The target is a nucleoside-triphosphatase from Streptomyces: MSELALAFCTGNQGKFATAGEHLAPWGIEIEQVPLELDEIQTTSVEEIARHKAHQAFARLHRPLFVEDSGFYIEEFGGWPGPMVKHALEALGPAGLTHLADRTEKRTARFASAAVYVDADGQQHVFADDMRAPGTIAAVPLRGTGQRAWSDLWSVFIPQGADTTLSALPSEEQDRIFAQWRRTSVVAAMGAWLASHLDPHRVKV

The starting binder is a nanobody, numbered sequentially along its chain: QLQLVESGGGLVQAGGSLRLSCTASGSTSKMGWFRQGPGKEREFVAPIWKIGGSTYYADSVKGRFTISRDNAKNTLYLQMNSLKSEDTAVYYCAADRLLSPDDAVWGKGTRVTVSS

A model of the two together, with the target as the first chain:
Amino acid sequence: MSELALAFCTGNQGKFATAGEHLAPWGIEIEQVPLELDEIQTTSVEEIARHKAHQAFARLHRPLFVEDSGFYIEEFGGWPGPMVKHALEALGPAGLTHLADRTEKRTARFASAAVYVDADGQQHVFADDMRAPGTIAAVPLRGTGQRAWSDLWSVFIPQGADTTLSALPSEEQDRIFAQWRRTSVVAAMGAWLASHLDPHRVKV
Amino acid sequence: QLQLVESGGGLVQAGGSLRLSCTASGSTSKMGWFRQGPGKEREFVAPIWKIGGSTYYADSVKGRFTISRDNAKNTLYLQMNSLKSEDTAVYYCAADRLLSPDDAVWGKGTRVTVSS
């Protein structure tokens, strides 16, 4: 039988590469399918992912998955949530840290959702609403490596760390990212596919 | 797909100056420079945002390098003054796509060699 890779409906080349790494332990190969999908305005990354999955399946009519993430500031009622990219474009990392001065605890977290759609169009949701808890730094602090590109990593202090993710030594960054990779919603989807479907019949 | 083309690299004596350019094929919210020296990992130099023009610099270049952009031309610049031999590297332009903070696009790079 053939053999087609599982479709990952994203225009984001970095997400595609990351998902491939997260799924590699299960032998799941993926194909990037860069559909332009509408993202509804909601506070829930899961709702966005479900809506994106529906749109994608209507166009492709084959098994696929999508992913979405957000950054939630607890004392702002979860704002910006899924709209974090637009918030950073408006405020920059310095603006975001300054806005967080209005809070008492500076508490923040990531949330993520992946949605797999099977051949029958049934959705299977993998969500993590408490993805990577932590706090917002008083000012942006960046490291020097390639990971310094991320604006969020320059303002986010992971729980248990003493500086921003971007400013941590690279060995500690590697350890945190390896743990995040193992516990990601995409990894959870991969484990589920491996245990609930015959690997030789998980073809897309 | 967004494409980035760097130019302006070359050979320069220590203490000298160079100006790098990077032209993007479309509008971007954030652009910036990275560099990779011989036998080293790629390292961050400076970003610049379209809105507000905020920036900052890696400690190794602060006070010597200036990043700027011309939004009408979709062009990013890096003015490098007081160059040192340790600035020898391939310099890469980077840009974010509008809706994904982790989805950077990279150019092919332009080589800067600083002779002593």

All structures and outcomes described here come from computational prediction, and none from measurement.

The first candidate, K30I, ranks lower than the starting design, which serves as the parent sequence until a candidate outperforms it. The binder's Lys30 lies near the like-charged Arg142 of the target, but it also forms a salt bridge with Asp151, hydrogen-bonds to the backbone of Trp149 and rests against both. Isoleucine can make neither polar bond, which may explain why this variant cannot be placed reliably on the target.

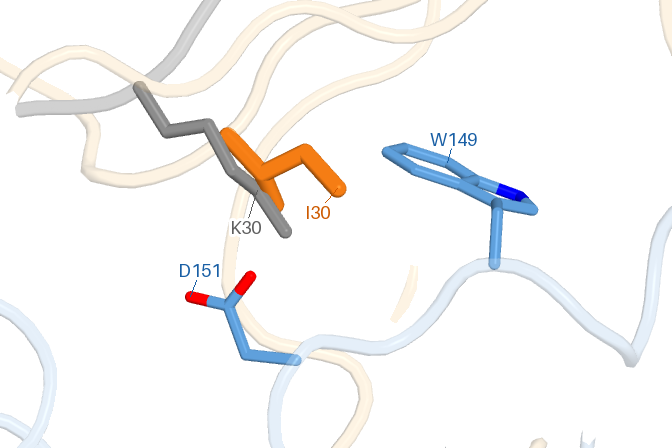
K30I beside target Trp149 and Asp151, with the old side chain in gray, the new one in orange and target residues in blue. These views use one predicted model apiece and draw its polar contacts as dashes; only those that persist from model to model count as bonds in the text.

D102F is predicted to be damaging. The binder's Asp102 only grazes target Gly14, so lost contacts hardly account for the result. A bulky ring may be hard to accommodate here, but the variant has no dependable modelled complex in which to check this.

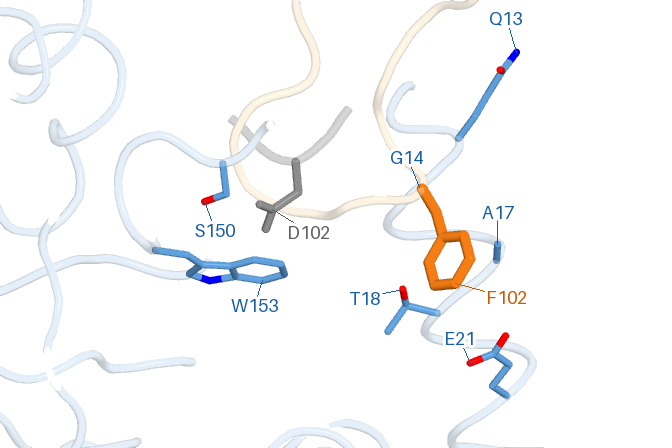
D102F laid onto the parent pose, among target residues including Gly14, Ser150 and Trp153.

G32S also underperforms in silico. Gly32 of the binder sits at the very edge of contact with target Trp149, and with serine the binding orientation becomes uncertain. One possible reading is that even a small side chain crowds the space occupied by the indole ring.

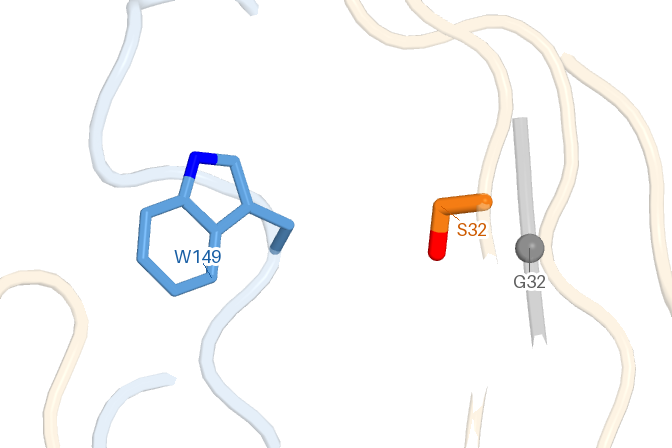
G32S next to target Trp149.

S29W is predicted to be tolerated, ranking about level with the parent sequence, and is not carried forward. The binder's Ser29 both touches and hydrogen-bonds to target Glu89, whereas tryptophan keeps the contact without the bond. The salt bridge from binder Asp96 to target Lys85 also disappears, which suggests that neither polar link is indispensable.

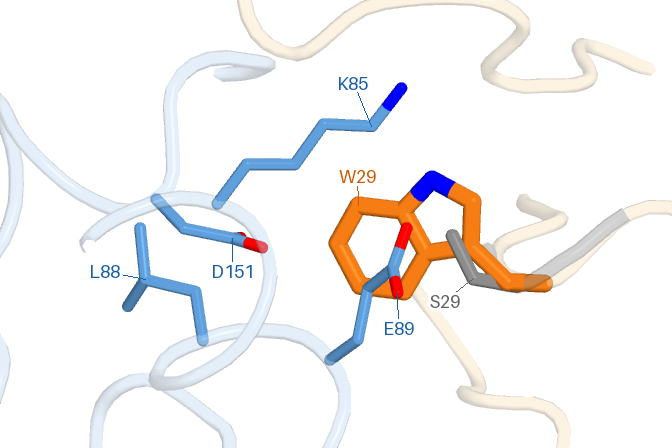
S29W with target Lys85, Leu88, Glu89 and Asp151.

The edit D102P is computed to be unfavorable. Aspartate's marginal contact with target Gly14 again gives way to an unresolved binding mode. Since proline and phenylalanine differ so much in shape, their shared outcome may reflect the loss of the carboxylate or of a loop conformation that aspartate permits.

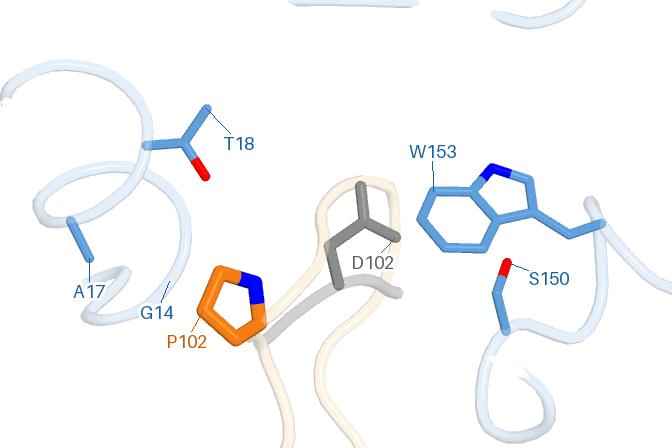
D102P superimposed on the parent pose, near target Gly14, Ala17, Thr18, Ser150 and Trp153.

Y56H leaves the ranking essentially unchanged and is not retained. The binder's Tyr56 lies against target Arg142 and hydrogen-bonds to it, while the smaller histidine scarcely reaches it. A new hydrogen bond between binder Asp103 and target Asn12 may compensate, or the tyrosine contacts may simply contribute little.

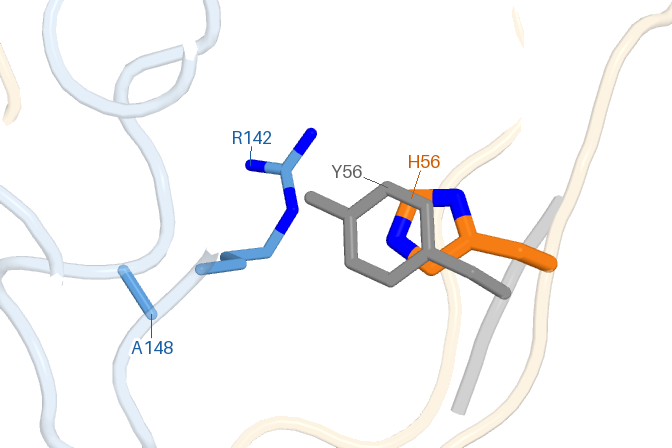
Y56H beside target Arg142 and Ala148.

The K30M candidate ranks lower. Methionine approximates the length and flexibility of lysine but lacks the ammonium group that engages target Asp151 and the Trp149 backbone. No trustworthy complex emerges, suggesting that a side chain of similar shape is insufficient.

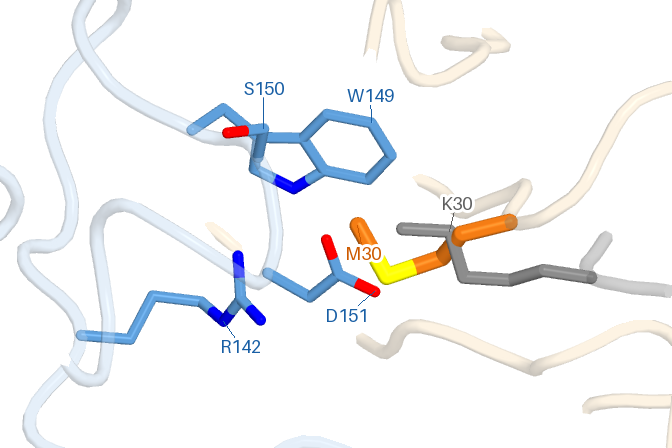
K30M with target Arg142, Trp149, Ser150 and Asp151.

K30L is likewise predicted to be damaging, and its placement on the target is uncertain. Leucine, like isoleucine and methionine, removes the positive charge near target Arg142 at the cost of the bonds to Asp151 and Trp149. Those bonds appear to be worth more than any relief from repulsion.

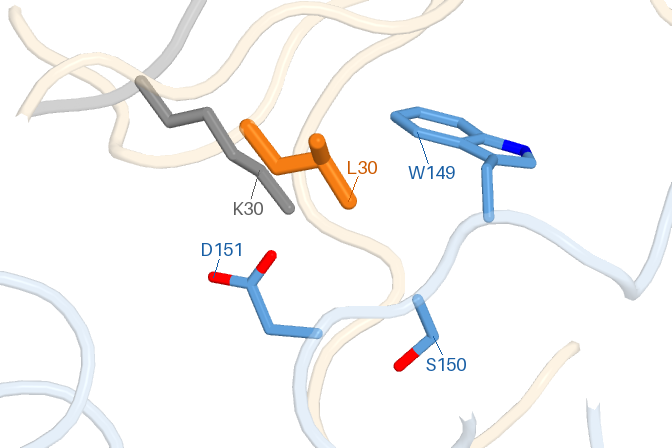
K30L alongside target Trp149, Ser150 and Asp151.

With L98V, the binder underperforms the parent sequence in silico. Its Leu98 only brushes target Lys85 and Glu89, so the contacts do not explain why the valine variant lacks a well-defined pose. A shorter, beta-branched side chain might alter the shape of the binder's third hypervariable loop.

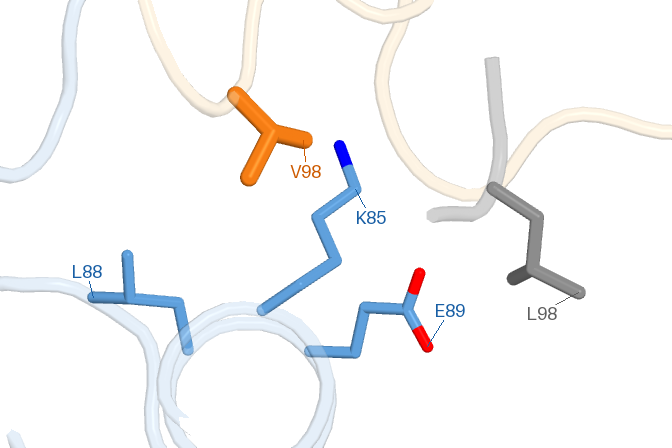
L98V laid onto the parent pose, facing target Lys85, Leu88 and Glu89.

S100A is computed to be roughly neutral, and the parent sequence stands. The binder's Ser100 lies just within reach of target Asn12 and Lys85, and alanine makes similarly faint contact with Asn12 and Gly14. The binder nevertheless settles into a different position: its Glu41 now touches and hydrogen-bonds to target Thr144, its Phe34 trades target Gln146 for Ala148, and its Phe44 loses contact with that same alanine. These gains and losses may approximately cancel.

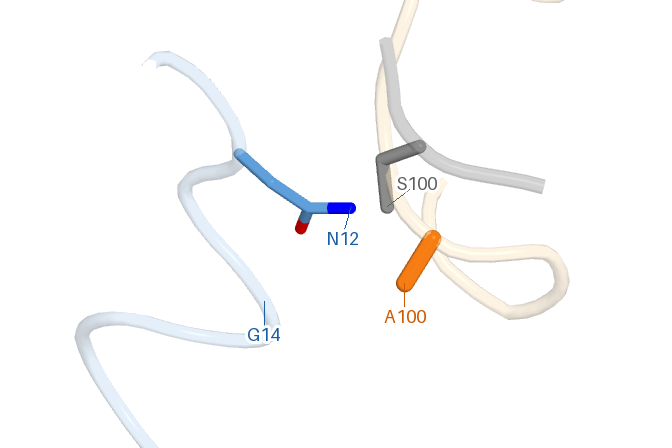
S100A near target Asn12 and Gly14, with the parent binder laid onto the new pose.

S29H is computed to be unfavorable. The edit removes the hydroxyl of a serine that hydrogen-bonds to target Glu89, and no reliable arrangement replaces the original one. Because the larger tryptophan is tolerated without that bond, neither bulk nor the missing bond is a sufficient explanation.

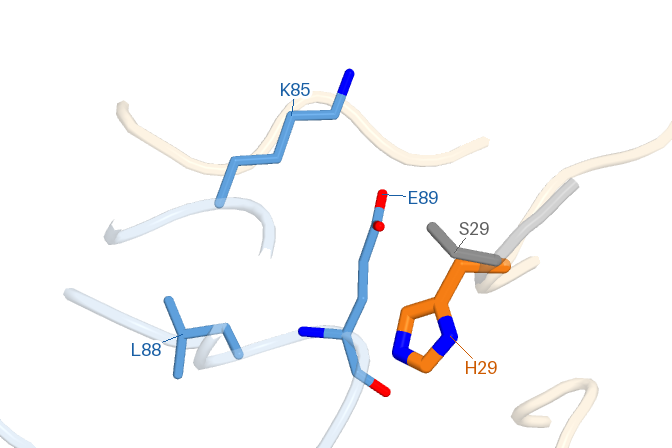
S29H near target Lys85, Leu88 and Glu89.

D96L ranks lower, leaving the starting design as the parent sequence. The binder's Asp96 forms a salt bridge with target Lys85 and lies against Trp149, while the leucine variant cannot be positioned with confidence. Either the lost charge or the added hydrophobic bulk could be responsible, and this candidate does not separate them.

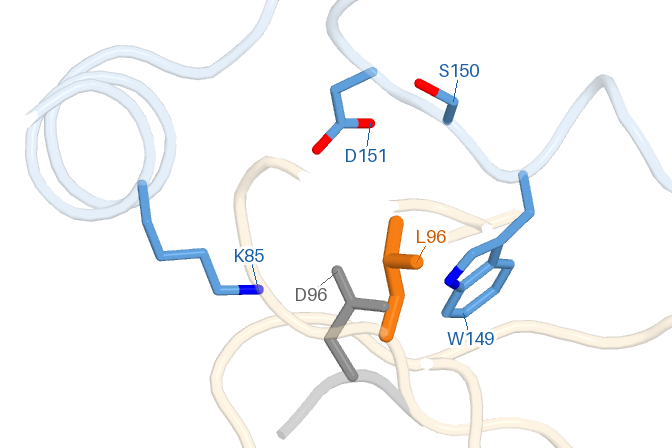
D96L superimposed on the parent pose, with target Lys85, Trp149, Ser150 and Asp151.

Y56Q is predicted to be advantageous, and this candidate becomes the parent sequence. In place of tyrosine's contacts with target Arg142, the binder's Gln56 hydrogen-bonds to the backbone of target Pro140. A flexible amide may suit this target loop better than the ring of either tyrosine or histidine. The gain comes despite the loss of the salt bridge between binder Asp96 and target Lys85.

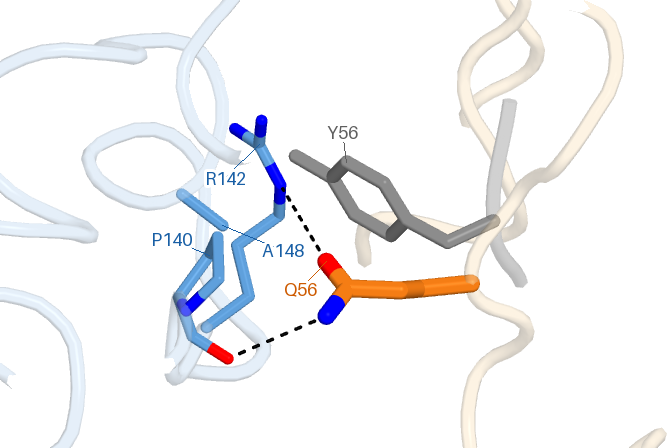
Y56Q beside target Pro140, Arg142 and Ala148.

Added to Y56Q, the edit A104I ranks higher and is kept. Both alanine and isoleucine rest against target Trp149, but the larger aliphatic side chain plausibly covers more of the ring. Relative to the parent sequence, binder Leu99 gains contact with target His86 and Glu89, and binder Asp102 with target Ser150, while the backbone hydrogen bond from binder Phe44 to target Thr144 is lost. Some of the benefit may therefore arise away from the edited site.

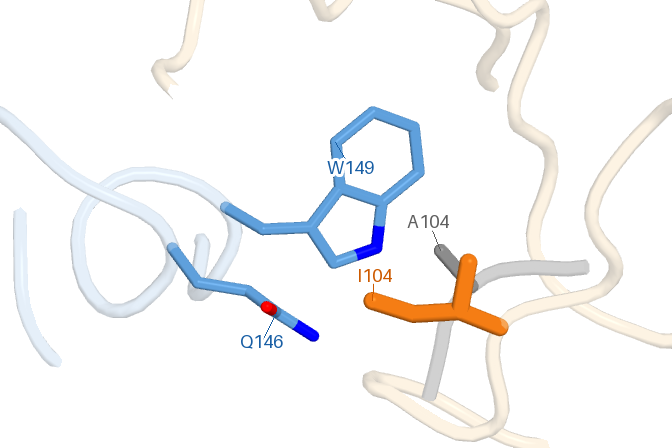
A104I with target Gln146 and Trp149.

The D96S candidate outperforms the parent sequence in silico, and the edit joins Y56Q and A104I. In the parent sequence, binder Asp96 no longer pairs with target Lys85, but lies against target Trp149 and hydrogen-bonds to it. Serine hardly reaches that tryptophan. Elsewhere, the backbone of binder Pro101 gains a hydrogen bond to target Trp149, binder Leu98 settles against target Glu89, and the backbone bond between binder Phe44 and target Thr144 returns, although binder Asp102 loses its contact with target Ser150. A small polar residue may give the surrounding loop room to fit more closely. This would point to leucine's size or hydrophobicity, more than the missing charge, as the problem in D96L, though the two edits are made in different parent sequences.

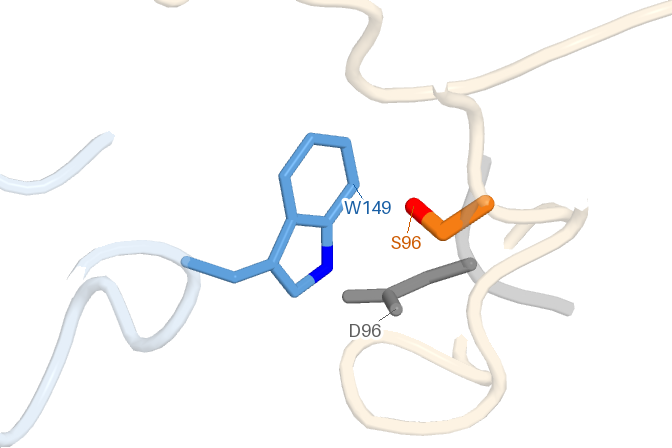
D96S next to target Trp149.

The best design overall carries Y56Q, A104I and D96S, ranks far higher than the starting design and has a confidently predicted interface.

Its sequence is: QLQLVESGGGLVQAGGSLRLSCTASGSTSKMGWFRQGPGKEREFVAPIWKIGGSTQYADSVKGRFTISRDNAKNTLYLQMNSLKSEDTAVYYCAASRLLSPDDIVWGKGTRVTVSS

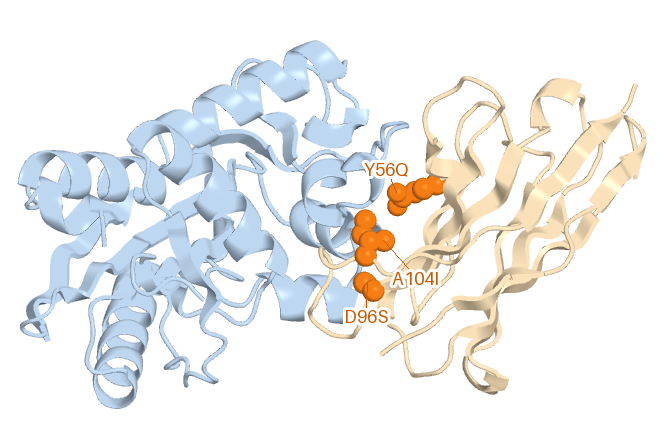
The whole final complex, with the target in pale blue, the binder in pale orange and the side chains that differ from the start as orange spheres.

The predictions favor a binder that surrounds target Trp149 with mostly nonpolar side chains and offers polar partners to nearby Asp151. Binder Phe34, Ala94 and Ile104 all lie against the tryptophan, with isoleucine preferred to alanine at position 104. Lysine is favored at binder position 30, where it bonds to both target residues, and binder Trp49 adds a hydrogen bond to the aspartate. Close to the tryptophan, small residues appear to suit two binder positions: glycine at 32 and serine at 96.

Along the target stretch from Pro140 to Ala148, the predictions favor glutamine at binder position 56. It rests against target Arg142 in the final complex, so its benefit may not depend on the earlier bond to Pro140. Binder Phe44 and Trp106 supply aromatic contacts in the same region, although no candidate tests them. On the target helix bearing Lys85, His86 and Glu89, binder Leu98, Leu99 and Pro101 provide nonpolar contact, and binder Ser29 contributes a hydrogen bond that appears dispensable. The changes the predictions argue against are hydrophobic replacements for Lys30, serine at 32, histidine at 29, leucine at 96, valine at 98, and phenylalanine or proline in place of Asp102. Several of these binder positions have almost no contact with the target in the starting design, so sparse contact is a poor guide to which residues can be changed freely.